# Point mutations in an antibody Fv against a DUF7674 protein

The target was a DUF7674 domain-containing protein from Paenibacillaceae.

Target sequence: MDYEELINYLLIQFPSLKEEYLENEHMHGLPHCVYETILVPEIEVWCKTKNDNNLVKLSDFLEELLLSDDSKIKEVVNVSVLEPIVLGSKDIIPYLSRHLHEVSQQELDYWQKRYSINDN

Starting Fv, numbered sequentially along each chain: VH: EVKLVESGEGLVKPGGSLKLSCAASGFTLGSYFMSWVRQTPEKRLDWVAYISTGGSRTYYADTVKGRFTISRDNARNTLYLQMSSLKSEDTAMYYCTRENIIGEKRYFDVWGTGTTVTVSS VL: DIVMTQSQKFMSTSVGDRVSVTCKASQNIEDDLAWYQQKSGQSPKVVIYSASTRYSGVPDRFTGSGSGTDFTLTISNVQSEDLAEYFCHQGFIIPSTFGGGTKLEIK

This is the structural model for those sequences.
Amino acid sequence: MDYEELINYLLIQFPSLKEEYLENEHMHGLPHCVYETILVPEIEVWCKTKNDNNLVKLSDFLEELLLSDDSKIKEVVNVSVLEPIVLGSKDIIPYLSRHLHEVSQQELDYWQKRYSINDN
Amino acid sequence: EVKLVESGEGLVKPGGSLKLSCAASGFTLGSYFMSWVRQTPEKRLDWVAYISTGGSRTYYADTVKGRFTISRDNARNTLYLQMSSLKSEDTAMYYCTRENIIGEKRYFDVWGTGTTVTVSS
Amino acid sequence: DIVMTQSQKFMSTSVGDRVSVTCKASQNIEDDLAWYQQKSGQSPKVVIYSASTRYSGVPDRFTGSGSGTDFTLTISNVQSEDLAEYFCHQGFIIPSTFGGGTKLEIK
């Protein structure tokens, strides 16, 4: 899978996101925009409503992307998913971390340390 | 050719308002994180505001928070900075800047030509 | 906020010389450090990113070094067109911050 497939792959894994994507034509073809604007708010909702089924799917999805050889794919996850969560949705991190696999959790921990007031 | 061109220069009184525009050409604006950076008369560079690719997240320097609004219109390939409640310390050359991210490391790889804002009584 | 310090505001050199511009960060920024060159009347332009990587088209006489908190831009075989102000910049965290600048003059 390569960078140009990121949007399609997201919508295949999470079909419920398709309606918002289609309604927002300015995002078409822009993976950073789609992941930050559409996926991140849904992660917040899934954590707050304890939607474990979607969080398990999310954890597998993020881990697969972060194991990619394509640095542009890893950049989307890090900069347009994990960093925004650390900057703006810190309250969901304990619950989200219960589901994350090893690489995803390491990257989230890195961003928390990078922005930490006290390193925890 | 990749270019950023700012417009909206002005001389305003304290408390006034001004809107800056930045036209991007040679690349798709929506693919990039964007910032405004200003250079004071003393030549100090100050980051002013940052906006994510789709505009869903914005961040501001403490000195402008509540007074300035960064926005983007990706369909028109244009970035904006709405400035209000202007102060004399806002006097600067304003640059729009494109962020490049390589390995989660950020730098400004394209700078605009700059537009001057002067706030004086 | 991360404070970026360039302790020398002015440096004088001659064509053919080697000069080093230093920058210190108030905390560890890994290698998330860029150097910008600004010639009189022009916008800044990136010269070095990731502490040591030259931006496309930058002559190999420009080298960046350092990591963590201490960074150096070295210009070997200085040319007259290198007359400029040089700023360091951290993109490690928001808000990103700049050093105060070092103006290089050619005697």

All structures and outcomes here are computed predictions, and none has been checked by experiment.

## Heavy F33R

Heavy F33R, in CDR-H1, left the modelled interaction about as strong as in the starting design. The phenylalanine had rested against target H32 and V79, whereas arginine formed a salt bridge with target E36. The pose shifted too: heavy S52 lost its hydrogen bond to that glutamate, and heavy T53 exchanged target H32 and C33 for T37. Gains and losses apparently cancelled, so the starting design remained the running best.

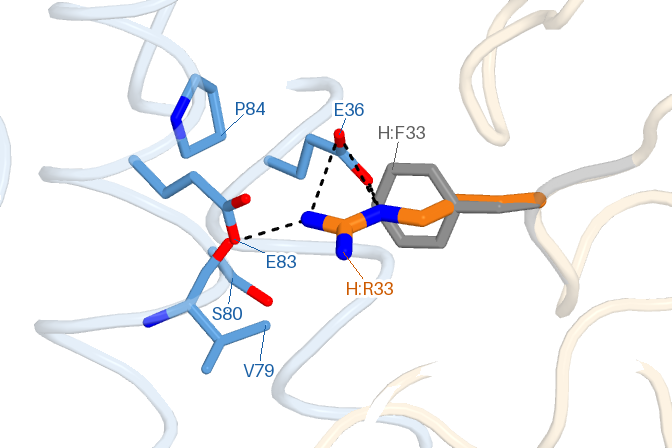
Heavy F33R with the old binder overlaid on the new pose, showing the old side chain in gray, the new one in orange, and target E36, V79, E83 and P84 in blue. Here and below, any dashes link polar atoms that lie close in one sampled model; a bond that most other predictions lack is treated as absent in the text.

## Light F92Y

Light F92Y, in CDR-L3, was computed to be roughly neutral and was not kept. Both aromatic residues lay against target R114 and hydrogen-bonded to it through their backbone. The added hydroxyl found no target partner, which fits the lack of change.

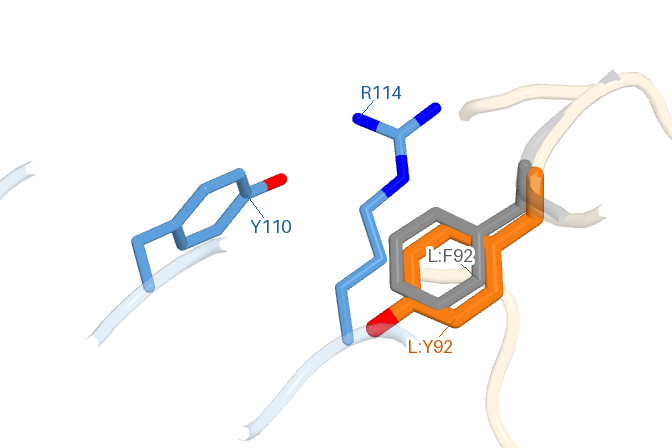
Light F92Y beside target Y110 and R114.

## Heavy G54F

With heavy G54F, in CDR-H2, the modelled interaction got much weaker. Glycine had only grazed target C33 and T37, and the mutant could not be placed reliably on the target. A residue with little contact can still matter: this turn may need glycine's backbone flexibility, or may sit too near the target helix to admit a ring.

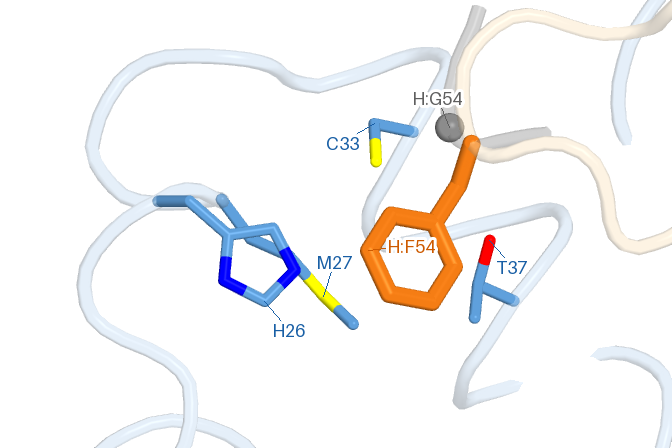
Heavy G54F with target H26, M27, C33 and T37.

## Heavy I101D

Heavy I101D, in CDR-H3, was computed to be strongly unfavorable. Isoleucine had made a hydrophobic contact with target V79, while the aspartate design had no dependable binding pose. A carboxylate is costly to strip of water against a nonpolar surface, and nearby target E75 may have added repulsion.

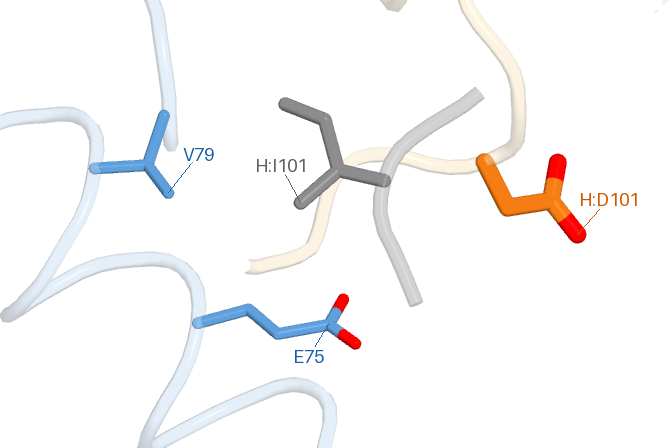
Heavy I101D overlaid on the earlier design's pose, with target E75 and V79.

## Light F92E

The modelled interaction got weaker with light F92E. Phenylalanine had supplied packing and a backbone hydrogen bond to target R114, but glutamate hardly reached that residue, despite their opposite charges.

As the pose moved, the backbone of heavy T53, G54 and G55 gained hydrogen bonds to target E36. Meanwhile, heavy R57 lost its salt bridge to that glutamate, and light E30 lost its hydrogen bond to target Y110. Giving up the aromatic surface was a plausible cost, though the rearrangement makes the cause uncertain.

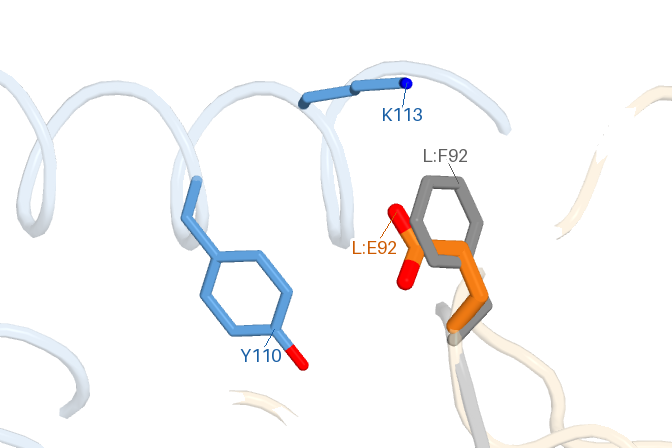
Light F92E near target Y110 and K113, with the old binder overlaid on the new pose.

## Heavy R57L

Heavy R57L, in CDR-H2, made little difference to the modelled interaction and was not carried forward. Arginine had contacted target P84 and formed a salt bridge with target E36. Leucine kept the proline contact and added target L87, while the backbone of heavy T53 and G54 picked up hydrogen bonds to the glutamate. These new contacts may have made up for the missing charge pair.

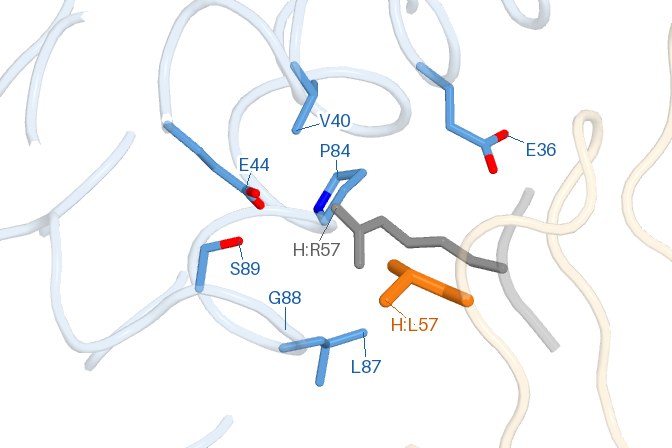
Heavy R57L among target E36, E44, P84, L87 and S89.

## Heavy Y59D

Heavy Y59D, also in CDR-H2, was computed to be unfavorable. The tyrosine had leaned on target L87, but aspartate made no lasting contact with the target. Heavy R57 took up contact with that leucine and lost its salt bridge to target E36. A short, charged side chain was probably a poor match for this nonpolar patch.

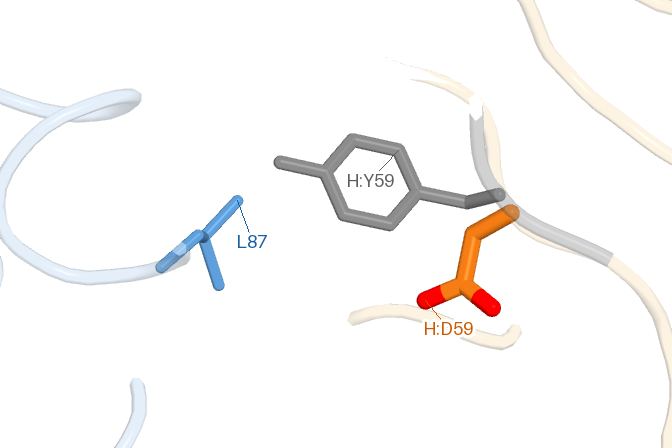
Heavy Y59D next to target L87.

## Heavy S56T

The modelled interaction was essentially unchanged by heavy S56T, in CDR-H2, so the starting design stayed the running best. Threonine preserved serine's contact with target T37 and added a hydrogen bond to target E36. Elsewhere, heavy R106 came close to target R114. That meeting of positive charges may have offset the new bond, or the bond may simply have been worth little.

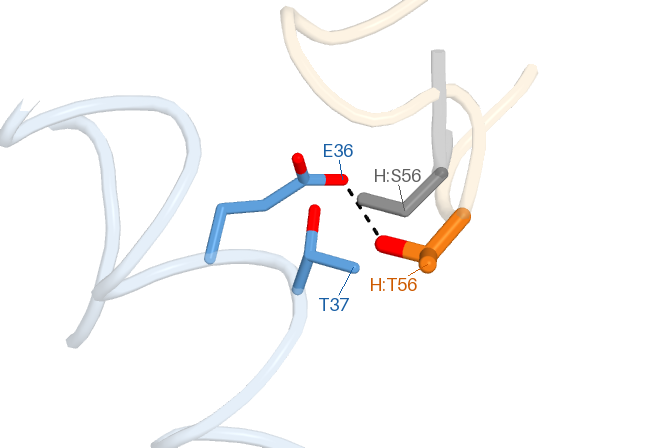
Heavy S56T with target E36 and T37.

## Light I93E

Light I93E, in CDR-L3, weakened the modelled interaction. Isoleucine had sat against target R114 and Y115. Glutamate retained the tyrosine contact but left the arginine, instead touching and hydrogen-bonding to target N118, which also gained a bond from light Q27. Polar bonds near the end of the target chain probably competed with water and did not repay the lost packing.

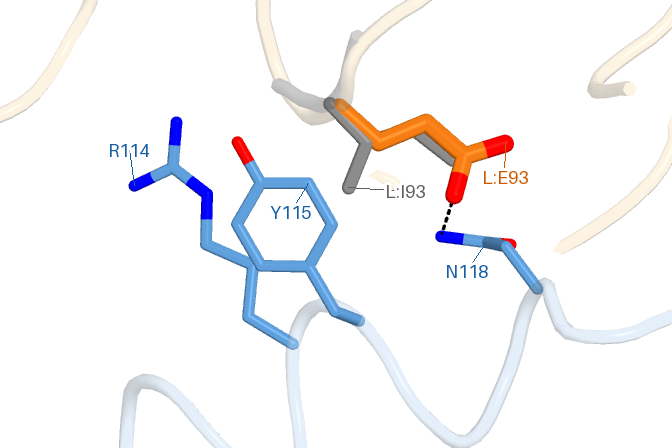
Light I93E with target R114, Y115 and N118.

## Heavy Y59L

Heavy Y59L strengthened the modelled interaction, and this design became the running best. Where tyrosine had contacted target L87, leucine settled against target Y115. Taken with the aspartate result, this suggests that the position suited a hydrophobic side chain but did not need a ring.

The backbone of heavy T53, G54 and G55 also gained hydrogen bonds to target E36. Three links disappeared: heavy T53 to target C33, heavy R57 to target E36, and light E30 to target Y110. The same exchanges had accompanied the unfavorable light F92E, so they cannot by themselves explain the gain.

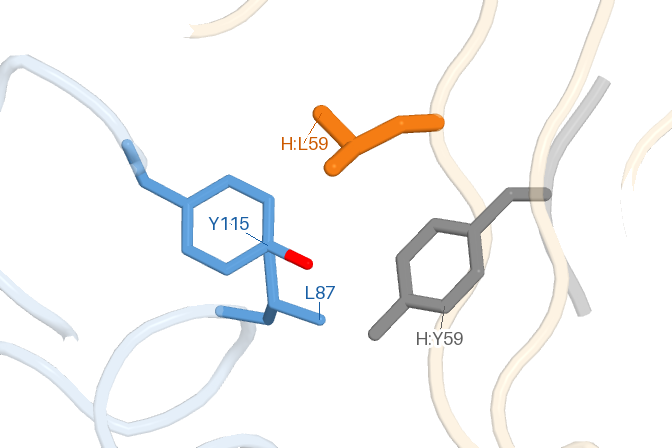
Heavy Y59L with target L87 and Y115.

## Light F92D

Added to the design carrying heavy Y59L, light F92D was computed to be unfavorable. In that running best, phenylalanine lay against target K113. Aspartate instead engaged target R114 through packing, a backbone hydrogen bond and a salt bridge.

Those contacts look attractive and do not explain the result. Since tyrosine was tolerated here and both acids were unfavorable, an aromatic surface may have been worth more than a complementary charge.

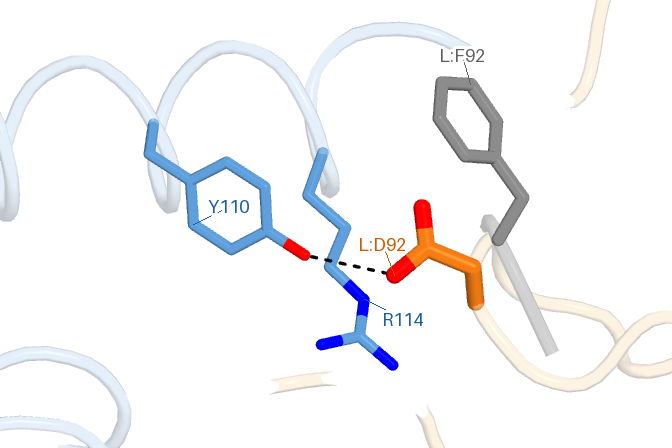
Light F92D near target Y110 and R114, with the old binder overlaid on the new pose.

## Heavy S56E

Heavy S56E made the modelled interaction much weaker. In the running best, serine nestled against target E36 and hydrogen-bonded to it through both backbone and side chain. Glutamate lost all of this and contacted target T37 instead, and the neighboring bond from heavy G55 to target E36 disappeared.

The likely problem was placing a negative charge in a loop that already cradled a carboxylate. Gains elsewhere, including a salt bridge from light D32 to target R114, did not compensate.

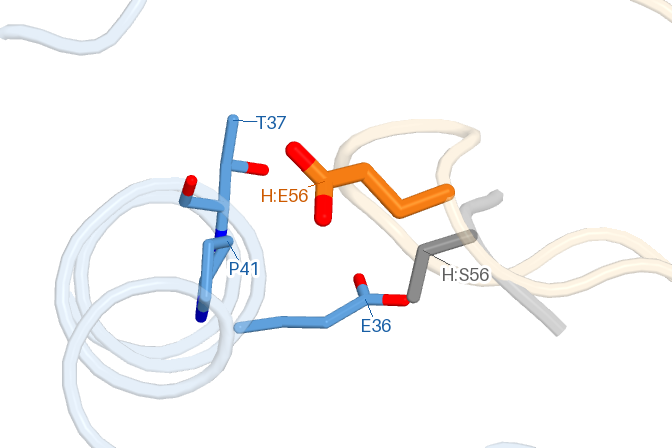
Heavy S56E with target E36, T37 and P41.

## Heavy Y50F

The computed effect of heavy Y50F, in CDR-H2, was unfavorable. Tyrosine had hydrogen-bonded to target E83, while phenylalanine had no persistent target contact. Because the two differ only by a hydroxyl, the loss of that bond is the simplest explanation.

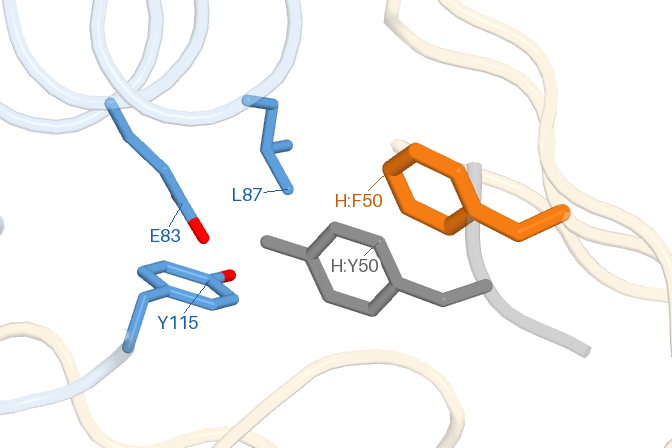
Heavy Y50F with target E83, L87 and Y115.

## Heavy G54I

Heavy G54I was computed to be highly unfavorable. In the running best, the glycine backbone donated a hydrogen bond to target E36, and with isoleucine no trustworthy pose emerged. Both an aromatic and a branched side chain had now been costly here, pointing to a limit on space or backbone shape.

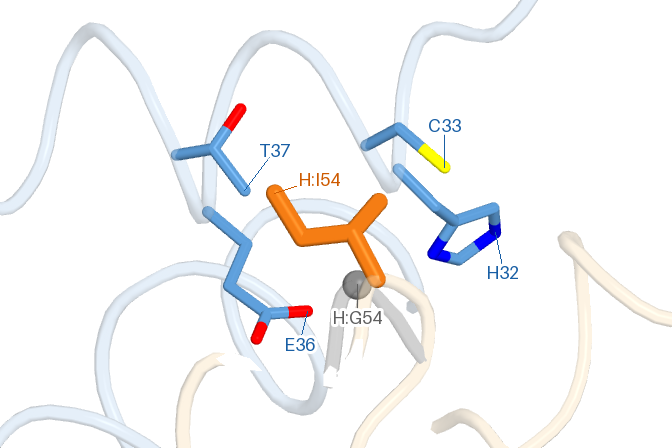
Heavy G54I overlaid on the earlier design's pose, with target H32, C33, E36 and T37.

## Heavy I101V

The modelled interaction got stronger with heavy I101V, which joined heavy Y59L in the running best. Isoleucine had packed against target V79, whereas the smaller valine only brushed target E75 and V79. Farther away, heavy T28 gained contact with target L30.

Reduced local contact does not readily explain an improvement. Trimming a carbon may have let the Fv seat more comfortably while keeping the position nonpolar, as aspartate had not.

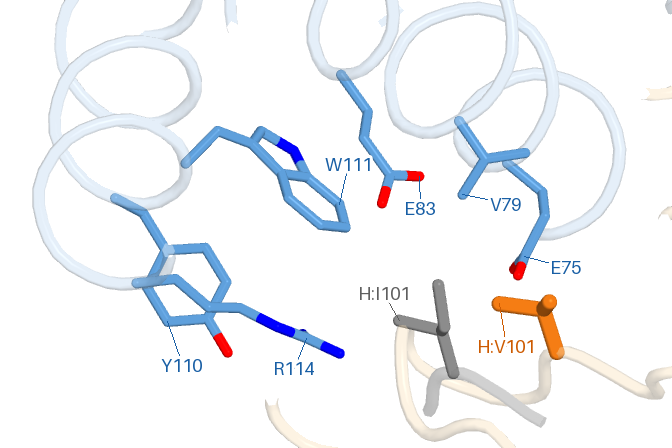
Heavy I101V among target E75, V79, E83, W111 and R114.

## Heavy E104T

Heavy E104T, in CDR-H3, made the modelled interaction much stronger and was added to the running best. Glutamate had contacted target N78 and W111 and hydrogen-bonded to the asparagine, but it also sat close to the negatively charged target E107.

Threonine gave up that hydrogen bond, kept both packing contacts and the backbone bond to target R114, and added contact with target Y110. Light E30 also came against that tyrosine, while light F92 lost contact with target I117. Relief of charge repulsion and a closer fit to the aromatic patch probably both helped.

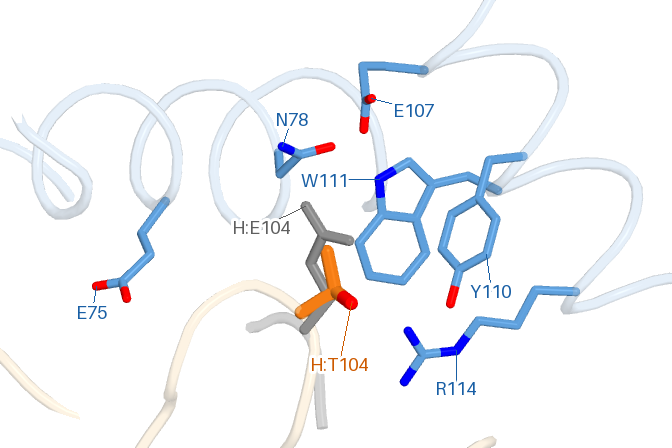
Heavy E104T among target N78, E107, Y110, W111 and R114.

## Heavy R106Q

With heavy R106Q, in CDR-H3, the modelled interaction became far weaker. Arginine had formed a salt bridge with target E83, and the glutamine design could not be positioned with any certainty. Glutamine is shorter and uncharged, so the mutation probably removed an important anchor.

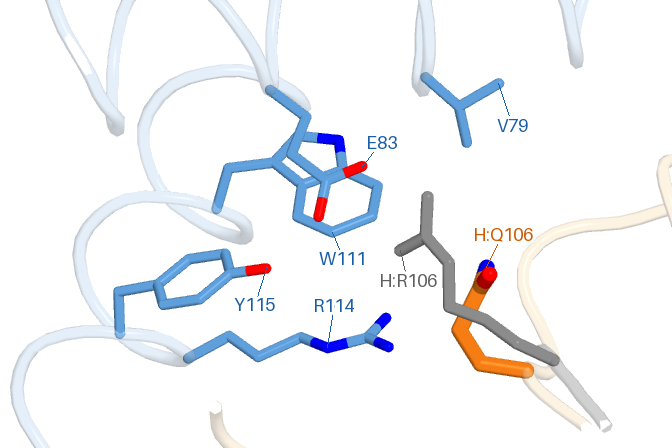
Heavy R106Q overlaid on the earlier design's pose, with target V79, E83, W111, R114 and Y115.

## The final design and what the target wants

The best design overall carried heavy Y59L, I101V and E104T, with the light chain unchanged. Its modelled interaction was much stronger than that of the starting design, and its interface was predicted with confidence.

Final sequence: VH: EVKLVESGEGLVKPGGSLKLSCAASGFTLGSYFMSWVRQTPEKRLDWVAYISTGGSRTLYADTVKGRFTISRDNARNTLYLQMSSLKSEDTAMYYCTRENVIGTKRYFDVWGTGTTVTVSS VL: DIVMTQSQKFMSTSVGDRVSVTCKASQNIEDDLAWYQQKSGQSPKVVIYSASTRYSGVPDRFTGSGSGTDFTLTISNVQSEDLAEYFCHQGFIIPSTFGGGTKLEIK

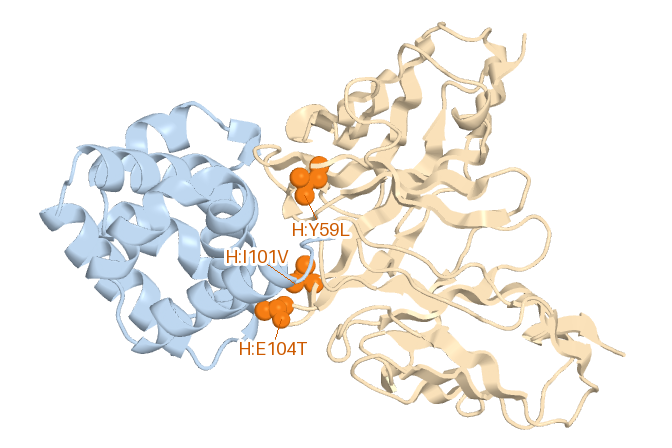
The whole final complex, with the target in pale blue, the binder in pale orange, and the side chains from heavy Y59L, I101V and E104T as orange spheres.

The predictions favor a binder that gives the target's acidic residues well-placed partners. Heavy residues 52 to 56 wrapped target E36 in backbone and hydroxyl hydrogen bonds, an arrangement that favors glycine at heavy 54 and a small hydroxyl residue at heavy 56. Target E83 was best served by arginine at heavy 106. Tyrosine was also preferred to phenylalanine at heavy 50, although its bond to that glutamate was not among the final contacts.

On the nonpolar surfaces, the predictions favor modest, uncharged side chains. In the final complex, heavy L59 rested on target L87, heavy V101 on target V79, and heavy T104 on target N78, Y110 and W111. Around target R114 and Y115, they favor an aromatic residue at light 92 and a hydrophobic one at light 93, with light D32 supplying the salt bridge. Heavy 33 and 57 were more forgiving, as each tolerated a very different side chain.

The changes to avoid, according to these models, are bulk at heavy 54, loss of the positive charge at heavy 106, and acidic residues at heavy 56, 59, 101 and 104 or light 92 and 93, even where a target arginine appears to be within reach.